Helix mutations in a 63-residue minibinder against a PD(D/E)XK endonuclease domain-containing protein

The target is a PD(D/E)XK endonuclease domain-containing protein from Pseudomonadota.

Target sequence: MKPEYIGEYGEIAVYKELLKQNYEVYRAASKIQEGWDIVVINNDQVIRIQVKTTILENKSTNNSFKIHDNYNILVLVVLSLRDEELSKQDNFYIMTKNEVMKIQGNNKLLSTTSSKGGKCTVIKEISENVNKWNKIKEFKNGKNN
Starting design: SSESYGNLSSAEAFEVLASLVIRFAEGPDKEAIIDALERLLAGVSDPEIRRRVRRLLRIVRRN

Predicted starting complex, target first:
Amino acid sequence: MKPEYIGEYGEIAVYKELLKQNYEVYRAASKIQEGWDIVVINNDQVIRIQVKTTILENKSTNNSFKIHDNYNILVLVVLSLRDEELSKQDNFYIMTKNEVMKIQGNNKLLSTTSSKGGKCTVIKEISENVNKWNKIKEFKNGKNN
Amino acid sequence: SSESYGNLSSAEAFEVLASLVIRFAEGPDKEAIIDALERLLAGVSDPEIRRRVRRLLRIVRRN
């Protein structure tokens, strides 16, 4: 896959999954602002979802992202496109803004992977959030932001 | 509002609704969004779209 398609692919993957789960979901077509990519309306709340997408590469790949402030939930998409076994699926890591801030701390970028022994893997603090889609259903303004 | 978008197909109405959701999430002037939602509601018959429009009106007016 061309590098310039990775981000858009990840946004579409999140959008597709939210449709599959029967959410009222809208994808931003405009690039007017950088804080979010997808909106879900649930329980009379507007939920702003920022999507970041990476592929786990061999050795020394650190996938670090600038995280924009105007969002409620971040979804990290880890694509299986470079996996030689085509049966593997993309993984989604769902995090509230507070969780992202806690993981990122004072760093300018959110670091999402580490390399150990030639393996590039999602960091533990993020990997614990795999497929936690219920965070969207349970989202309430002021509690998870 | 005394004006409407005219008679809209469900596809056209959904496109207008989607654009207004995005505009609200971006934070523009609430009065313009309320006016546009009222015009949309007057021009659409699809019950699901009407329900979504009414819900968004409630959200926008509350915030």
């Amino acid at each position: 896959m061309k590098p310039e398609y990775i981000g858009e692919y990840g946004e579409i993957a999140v959008y597709k999954e939210l449709l599959k789960q029967n959410y009222e979901v809208y994808r931003a077509a405009s690039k007017i602002q950088e804080g979010w990519d997808i909106v879900v309306i649930n329980n009379d709340q507007v939920i702003r979802i920022q999507v970041k997408t990476t592929i786990l590469e061999n050795k020394s790949t650190n996938n670090s992202f600038k995280i924009h402030d105007n969002y409620n939930i971040l979804v990290l998409v880890v694509l299986s496109l470079r996996d030689e076994e085509l049966s593997k699926q993309d993984n989604f890591y769902i995090m509230t803004k507070n969780e992202v801030m806690k993981i990122q701390g004072n760093n300018k970028l959110l670091s999402t992977t580490s390399s150990k022994g030639g393996k590039c893997t999602v960091i533990k603090e993020i990997s614990e959030n795999v497929n936690k889609w219920n965070k969207i259903k349970e989202f309430k303004n002021g509690k998870n932001n | 509002s005394s004006e409407s978008y005219g008679n809209l197909s469900s596809a056209e109405a959904f496109e207008v609704l989607a654009s207004l959701v995005i505009r609200f999430a971006e934070g523009p002037d609430k009065e313009a969004i309320i006016d546009a939602l009222e015009r949309l509601l007057a021009g659409v018959s699809d019950p699901e779209i009407r329900r979504r429009v009414r819900r968004l009106l409630r959200i926008v007016r509350r915030n």

Every structure and effect described here was computed by a structure prediction model; binding itself was never measured.

1. Val21Glu/Glu26Asp altered two residues of the binder's helix 1 and was predicted to be severely damaging, so the starting design remained the incumbent. Val21 had rested against the target's Tyr26, Val39 and Ile41, while Glu26 had touched its Trp36. The model could not place the variant confidently, so no new contacts can be read. A likely reason is that Glu21 put a negative charge into a largely nonpolar patch; Glu26Asp kept its charge, and its share is unknown.

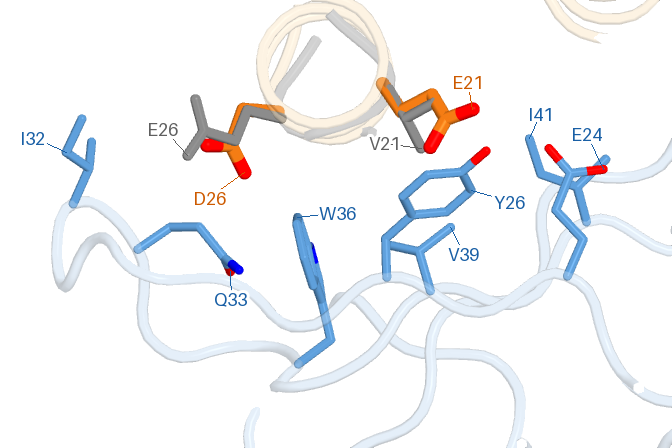
Val21Glu/Glu26Asp laid onto the earlier design's pose, with the old side chains gray, the new ones orange, and the target's Tyr26, Trp36, Val39 and Ile41 among the residues in blue. Only one of the repeated predictions is pictured each time, with dashes for its possible hydrogen bonds; a bond that most other predictions lack is treated as absent in the text.

2. Ala18Thr/Arg55Lys combined a mutation in helix 1 with one in helix 3. Predicted affinity rose, and the variant became the incumbent. Thr18 still met the target's Tyr26, as Ala18 had. Lys55 kept Arg55's salt bridge with the target's Glu24 and also lay against Ile41. Elsewhere, the binder's Arg52 gained a hydrogen bond to Tyr26, while Ala25 lost its backbone hydrogen bond to the target's Arg48. Keeping a positive charge opposite Glu24 probably helped, though the two mutations were not tested apart.

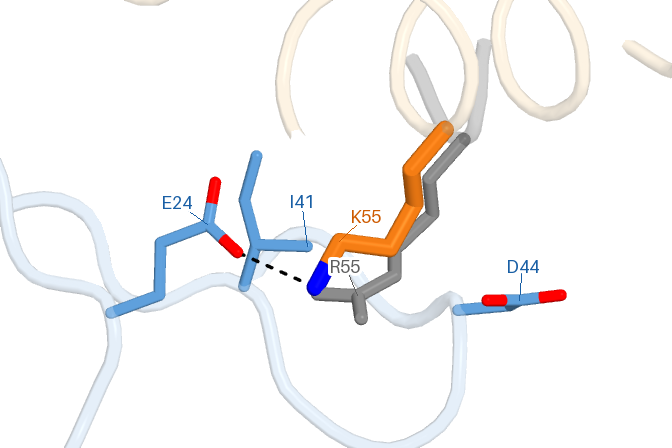
Close-up of Arg55Lys with the target's Glu24, Ile41 and Asp44.

3. Leu17Ile/Glu26Pro/Arg52Lys/Asn63Pro touched helix 1, helix 3 and the C-terminal end, and was expected to reduce affinity sharply; the incumbent stayed. In it, Leu17 lay against the target's Tyr26, Glu26 against Trp36, and Arg52 against Glu24 with a hydrogen bond to Tyr26; Asn63 had no steady contact. The variant gave no reliable pose. Proline generally suits the inside of a helix poorly, so Glu26Pro is a plausible contributor, but the other mutations cannot be excluded.

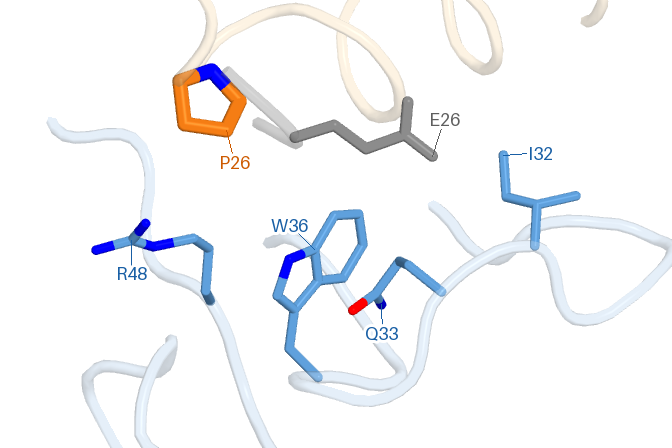
Glu26Pro laid onto the earlier design's pose, near the target's Gln33, Trp36 and Arg48.

4. Phe14Leu/Arg52Pro changed one residue in helix 1 and one in helix 3. It was predicted to be highly damaging and was not carried forward. Both original side chains reached the target's Tyr26: Phe14 by ring contact, Arg52 by a hydrogen bond, alongside its contact with Glu24. With the variant's placement uncertain, what replaced them is unknown. The pair removed an aromatic ring and a positive charge and added a proline within a helix, any of which could have contributed.

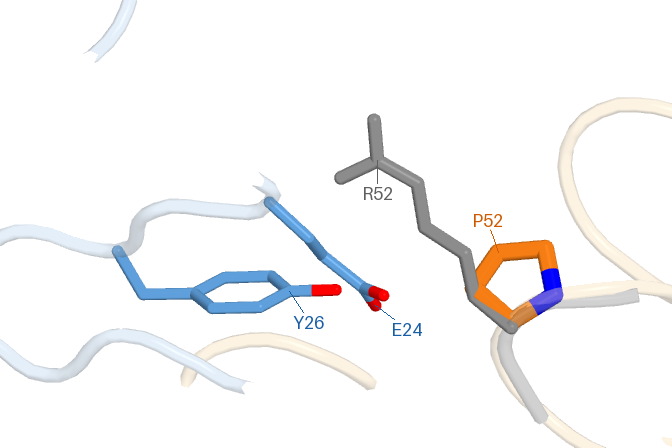
Close-up of Arg52Pro with the target's Glu24 and Tyr26.

5. Ile22Phe/Asn63Ser paired a helix 1 mutation with one at the C-terminal end, and was predicted to be advantageous; it became the incumbent. Ile22 had met only the target's Ala28 and Trp36. Phe22 kept both and extended to Tyr26, Arg27, Asp37, Ile38 and Val39, spanning a loop and the neighboring strand. The larger aromatic side chain probably filled this surface better. Residue 63 had no steady target contact before or after, so the contacts point to position 22.

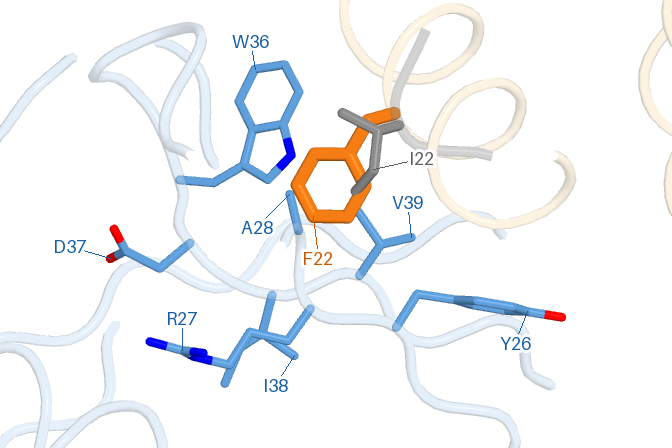
Close-up of Ile22Phe with the target's Tyr26, Ala28, Trp36, Asp37, Ile38 and Val39.

6. Phe14Leu/Ala25Lys altered two helix 1 positions. Predicted affinity fell steeply, and the incumbent was kept. Phe14 had faced the target's Tyr26, and the small Ala25 had sat against Trp36 and Arg48. The model offered no trustworthy pose for the variant. Lys25 brought both bulk and a positive charge close to the target's own Arg48, which may have been unfavorable, but the loss of the ring at position 14 came with it.

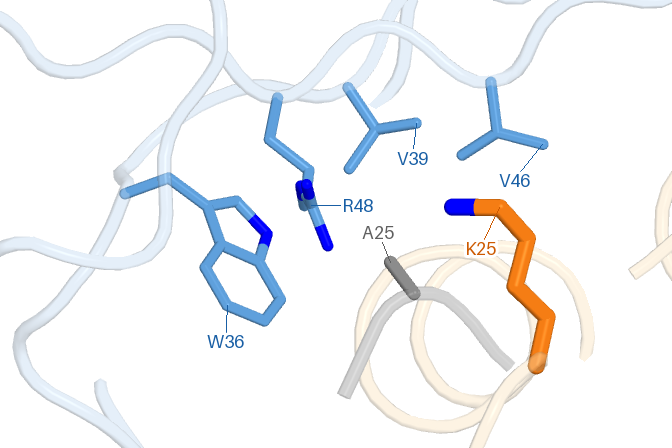
Ala25Lys laid onto the earlier design's pose, with the target's Trp36, Val39, Val46 and Arg48.

7. Phe14Met/Phe22Arg/Phe24Arg/Ile59Leu replaced three aromatic residues in helix 1 and an isoleucine in helix 3, and was predicted to be very damaging. The incumbent stayed. Its Phe14 met the target's Tyr26, Phe22 covered the stretch from Tyr26 to Val39, Phe24 touched Val46, and Ile59 lay by Asp44. None of these contacts could be confirmed in the variant. Exchanging two nonpolar rings for charged side chains is the likeliest problem, although the effects were not separated.

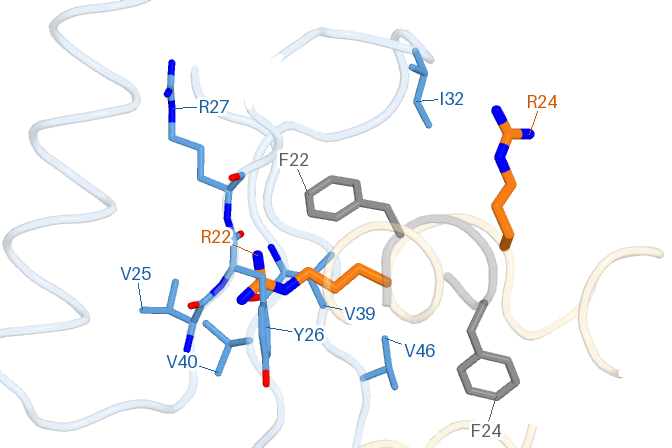
Phe22Arg/Phe24Arg laid onto the earlier design's pose, with the target's Tyr26, Arg27, Val39 and Val46.

8. Phe14Ile/Ala25Val changed two helix 1 residues and was expected to reduce affinity, by a clear but not drastic margin; the incumbent was retained. Ile14 lost steady contact with the target's Tyr26. Val25 kept Ala25's contacts with Trp36 and Arg48 and added Val39. Nearby, the binder's Val21 lost Ile41, Phe22 lost Ile38 and Phe24 lost Val46, while Ile59 gained Val46. The extra bulk at position 25 may have nudged its neighbors out of place, with the missing ring at 14 a second possible cause.

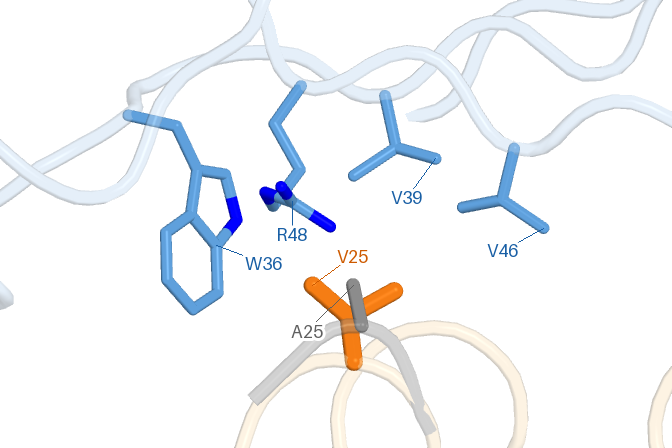
Close-up of Ala25Val with the target's Trp36, Val39, Val46 and Arg48.

9. Phe14Tyr/Phe22Trp/Glu26Arg/Lys55Gln covered three helix 1 positions and one in helix 3. It was predicted to be severely damaging, leaving the incumbent in place. Yet much of the interface persisted. Tyr14 still met the target's Tyr26; Trp22 lost Tyr26 but kept Phe22's other contacts; Arg26 met Glu34 as well as Trp36. Gln55 exchanged the salt bridge with Glu24 for a hydrogen bond, keeping Ile41, while the binder's Arg51 formed a new salt bridge with Glu24 and Ile59 gained Val46. These contacts do not explain so large a drop.

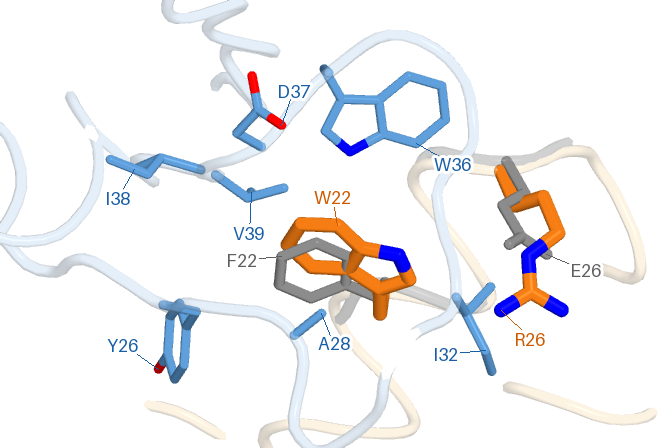
Close-up of Phe22Trp/Glu26Arg with the target's Tyr26, Ala28, Trp36, Asp37, Ile38 and Val39.

10. Ser10Pro/Glu26Gly/Pro28Asn/Gly43Ala spread mutations over helix 1, the loop after it and helix 2. The variant was predicted to be advantageous and became the incumbent. Residues 10, 28 and 43 had no steady target contact before or after. Gly26 kept only a marginal touch on the target's Trp36, where Glu26 had made fuller contact, and the binder's Phe22 gained Gln33. The improvement may owe something to the binder's own fold, but the contacts do not settle it, and no mutation can be singled out.

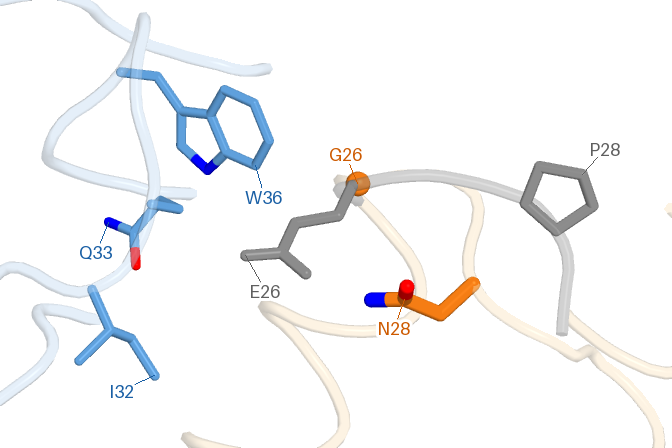
Close-up of Glu26Gly/Pro28Asn with the target's Ile32, Gln33 and Trp36.

11. Phe14Ser/Val21Trp/Leu56Phe/Ile59Asn altered two residues in helix 1 and two in helix 3. A large loss of affinity was predicted, and the incumbent stayed. Its Phe14 met the target's Tyr26; Val21 sat among Tyr26, Val39 and Ile41; Leu56 grazed Ile41; and Ile59 lay by Asp44. The variant's pose was too uncertain to show what followed. Trp21 is much larger than valine and may not have fitted, but Ser14 and Asn59 also removed nonpolar surface.

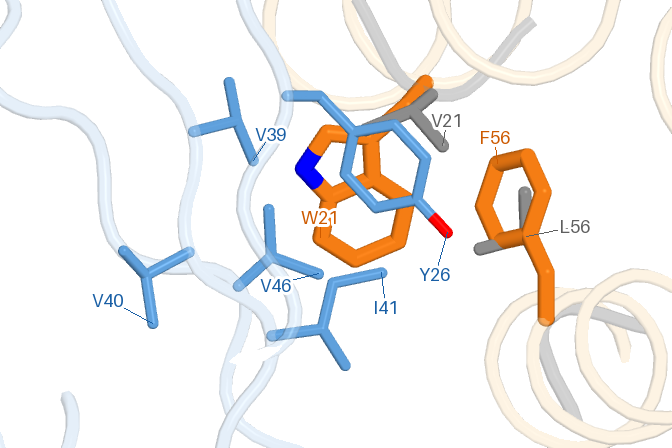
Val21Trp/Leu56Phe laid onto the earlier design's pose, with the target's Tyr26, Val39, Ile41 and Val46.

12. Leu17His/Ala25Leu/Arg58Leu/Arg62Val, two mutations in helix 1 and two in helix 3, was predicted to be strongly damaging. The incumbent was not replaced. In it, Leu17 rested on the target's Tyr26, Ala25 on Trp36 and Arg48, and both Arg58 and Arg62 formed salt bridges with Asp44. No dependable pose emerged for the variant. Removing both positive partners of Asp44 probably cost affinity, while the bulkier Leu25 and polar His17 may have added to the loss.

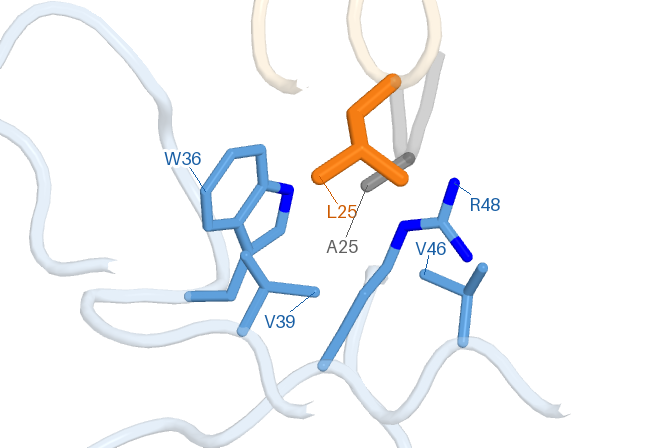
Close-up of Ala25Leu with the target's Trp36, Val39, Val46 and Arg48.

13. Leu17Phe/Phe22Tyr/Gly26Asn/Arg62Asn changed three helix 1 residues and one in helix 3, and predicted affinity fell greatly; the incumbent was kept. Phe17 still met the target's Tyr26. Tyr22 formed hydrogen bonds to the backbone of Tyr26, Ala28 and Asp37, but lost Phe22's contacts with Gln33 and Ile38. Asn26 made only marginal contact with Gln33, Trp36 and Asn70. Asn62 had no steady contact, so Arg62's salt bridge with Asp44 was gone. That lost charge pair may have contributed, but the contacts do not fully account for the fall.

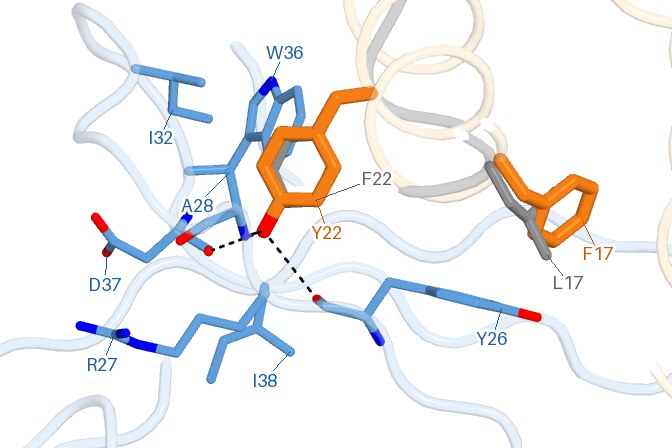
Close-up of Leu17Phe/Phe22Tyr with the target's Tyr26, Ala28, Trp36, Asp37 and Ile38.

14. Leu17Glu/Phe24Gln/Arg52Glu/Lys55Arg put two mutations in helix 1 and two in helix 3. It was predicted to be profoundly damaging and was set aside. The incumbent's Leu17 met the target's Tyr26, Phe24 met Val46, Arg52 met Glu24 and Tyr26, and Lys55 paired with Glu24. The variant could not be positioned with confidence. Glu52 would have set a negative charge near the target's Glu24, a probable source of repulsion. Lys55Arg is less suspect, since the starting design's Arg55 made the same salt bridge.

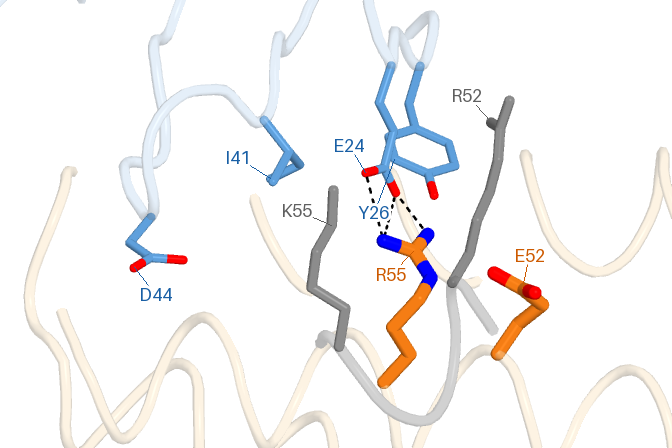
Close-up of Arg52Glu/Lys55Arg with the target's Glu24, Tyr26, Ile41 and Asp44.

15. Phe22Asn/Ile59Gln changed one residue in helix 1 and one in helix 3. It was expected to reduce affinity drastically, and the incumbent held. The binder shifted on the target. Phe22's broad contact, from Tyr26 through Val39, shrank to a faint touch on Ala29. Gln59 had no steady contact where Ile59 had met Asp44, and the binder's Arg58 lost its salt bridge with Asp44. The small, polar Asn22 probably could not replace the large ring, though Ile59Gln may also have played a part.

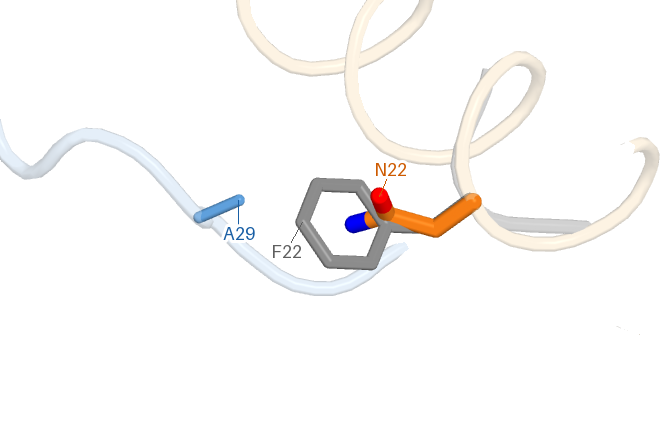
Close-up of Phe22Asn near the target's Ala29, with the old binder laid onto the new pose.

16. Leu17Glu/Ala25Arg/Arg52Lys/Leu56Met again combined helix 1 and helix 3, and was predicted to be extremely damaging, so the incumbent stood. Leu17 had met the target's Tyr26, Ala25 its Trp36 and Arg48, Arg52 its Glu24 and Tyr26, and Leu56 had only grazed Ile41. The model did not settle on a pose for the variant. Arg25 brought bulk and positive charge near the target's Arg48, which is a reasonable suspect, but Glu17 also replaced a nonpolar contact with a charge.

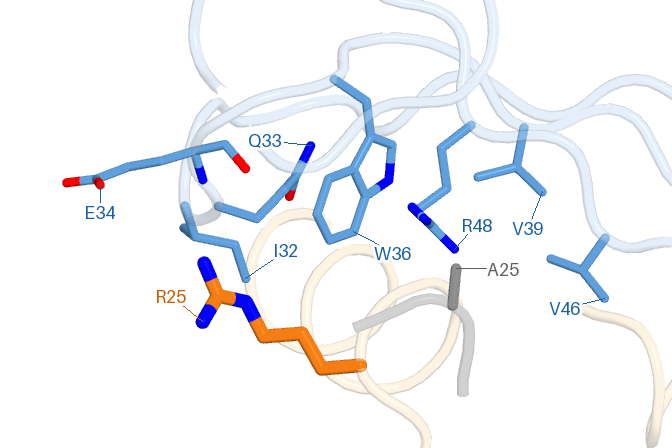
Ala25Arg laid onto the earlier design's pose, with the target's Glu34, Trp36, Val39 and Arg48.

The overall best was the incumbent established by variant 10, predicted to be far better than the starting design. It carried Ser10Pro, Ala18Thr, Ile22Phe, Glu26Gly, Pro28Asn, Gly43Ala, Arg55Lys and Asn63Ser.

Final design: SSESYGNLSPAEAFEVLTSLVFRFAGGNDKEAIIDALERLLAAVSDPEIRRRVRKLLRIVRRS

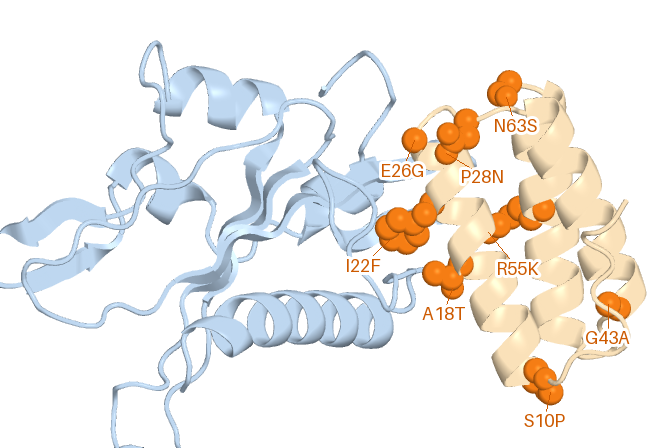
The whole final complex, with the target in pale blue, the binder in pale orange, and the side chains that differ from the start as orange spheres.

What this target wants from a binder, as far as the predictions show, is a nonpolar helix 1 beside a positively charged helix 3. Position 22 carries the broadest contact, and phenylalanine is favored there; variants with tryptophan or tyrosine fared badly despite keeping much of that contact, and those with arginine or asparagine did no better. Phe14, Leu17 and Val21 are best kept for the surface around the target's Tyr26, and Phe24 for Val46. Every replacement tried at these four positions came in a losing variant, though always in company. Threonine at 18 is compatible with Tyr26. Position 25 favors small alanine: valine, leucine, lysine and arginine all appeared in losing sets.

On helix 3, the predictions favor arginine at 52, 58 and 62 and lysine at 55, facing the target's Glu24 and Asp44. Lysine at 52 was in two losing variants, so charge alone may not suffice there. Ile59 is also worth keeping. The patterns to avoid are charge in the nonpolar patch, bulk at 25, acidic residues facing Glu24, and proline at 26 or 52. Glycine at 26 belongs to the best design, but its own contribution remains unproven. Because nearly all these mutations were tested in groups, each lesson is best treated as a lead to be checked one residue at a time.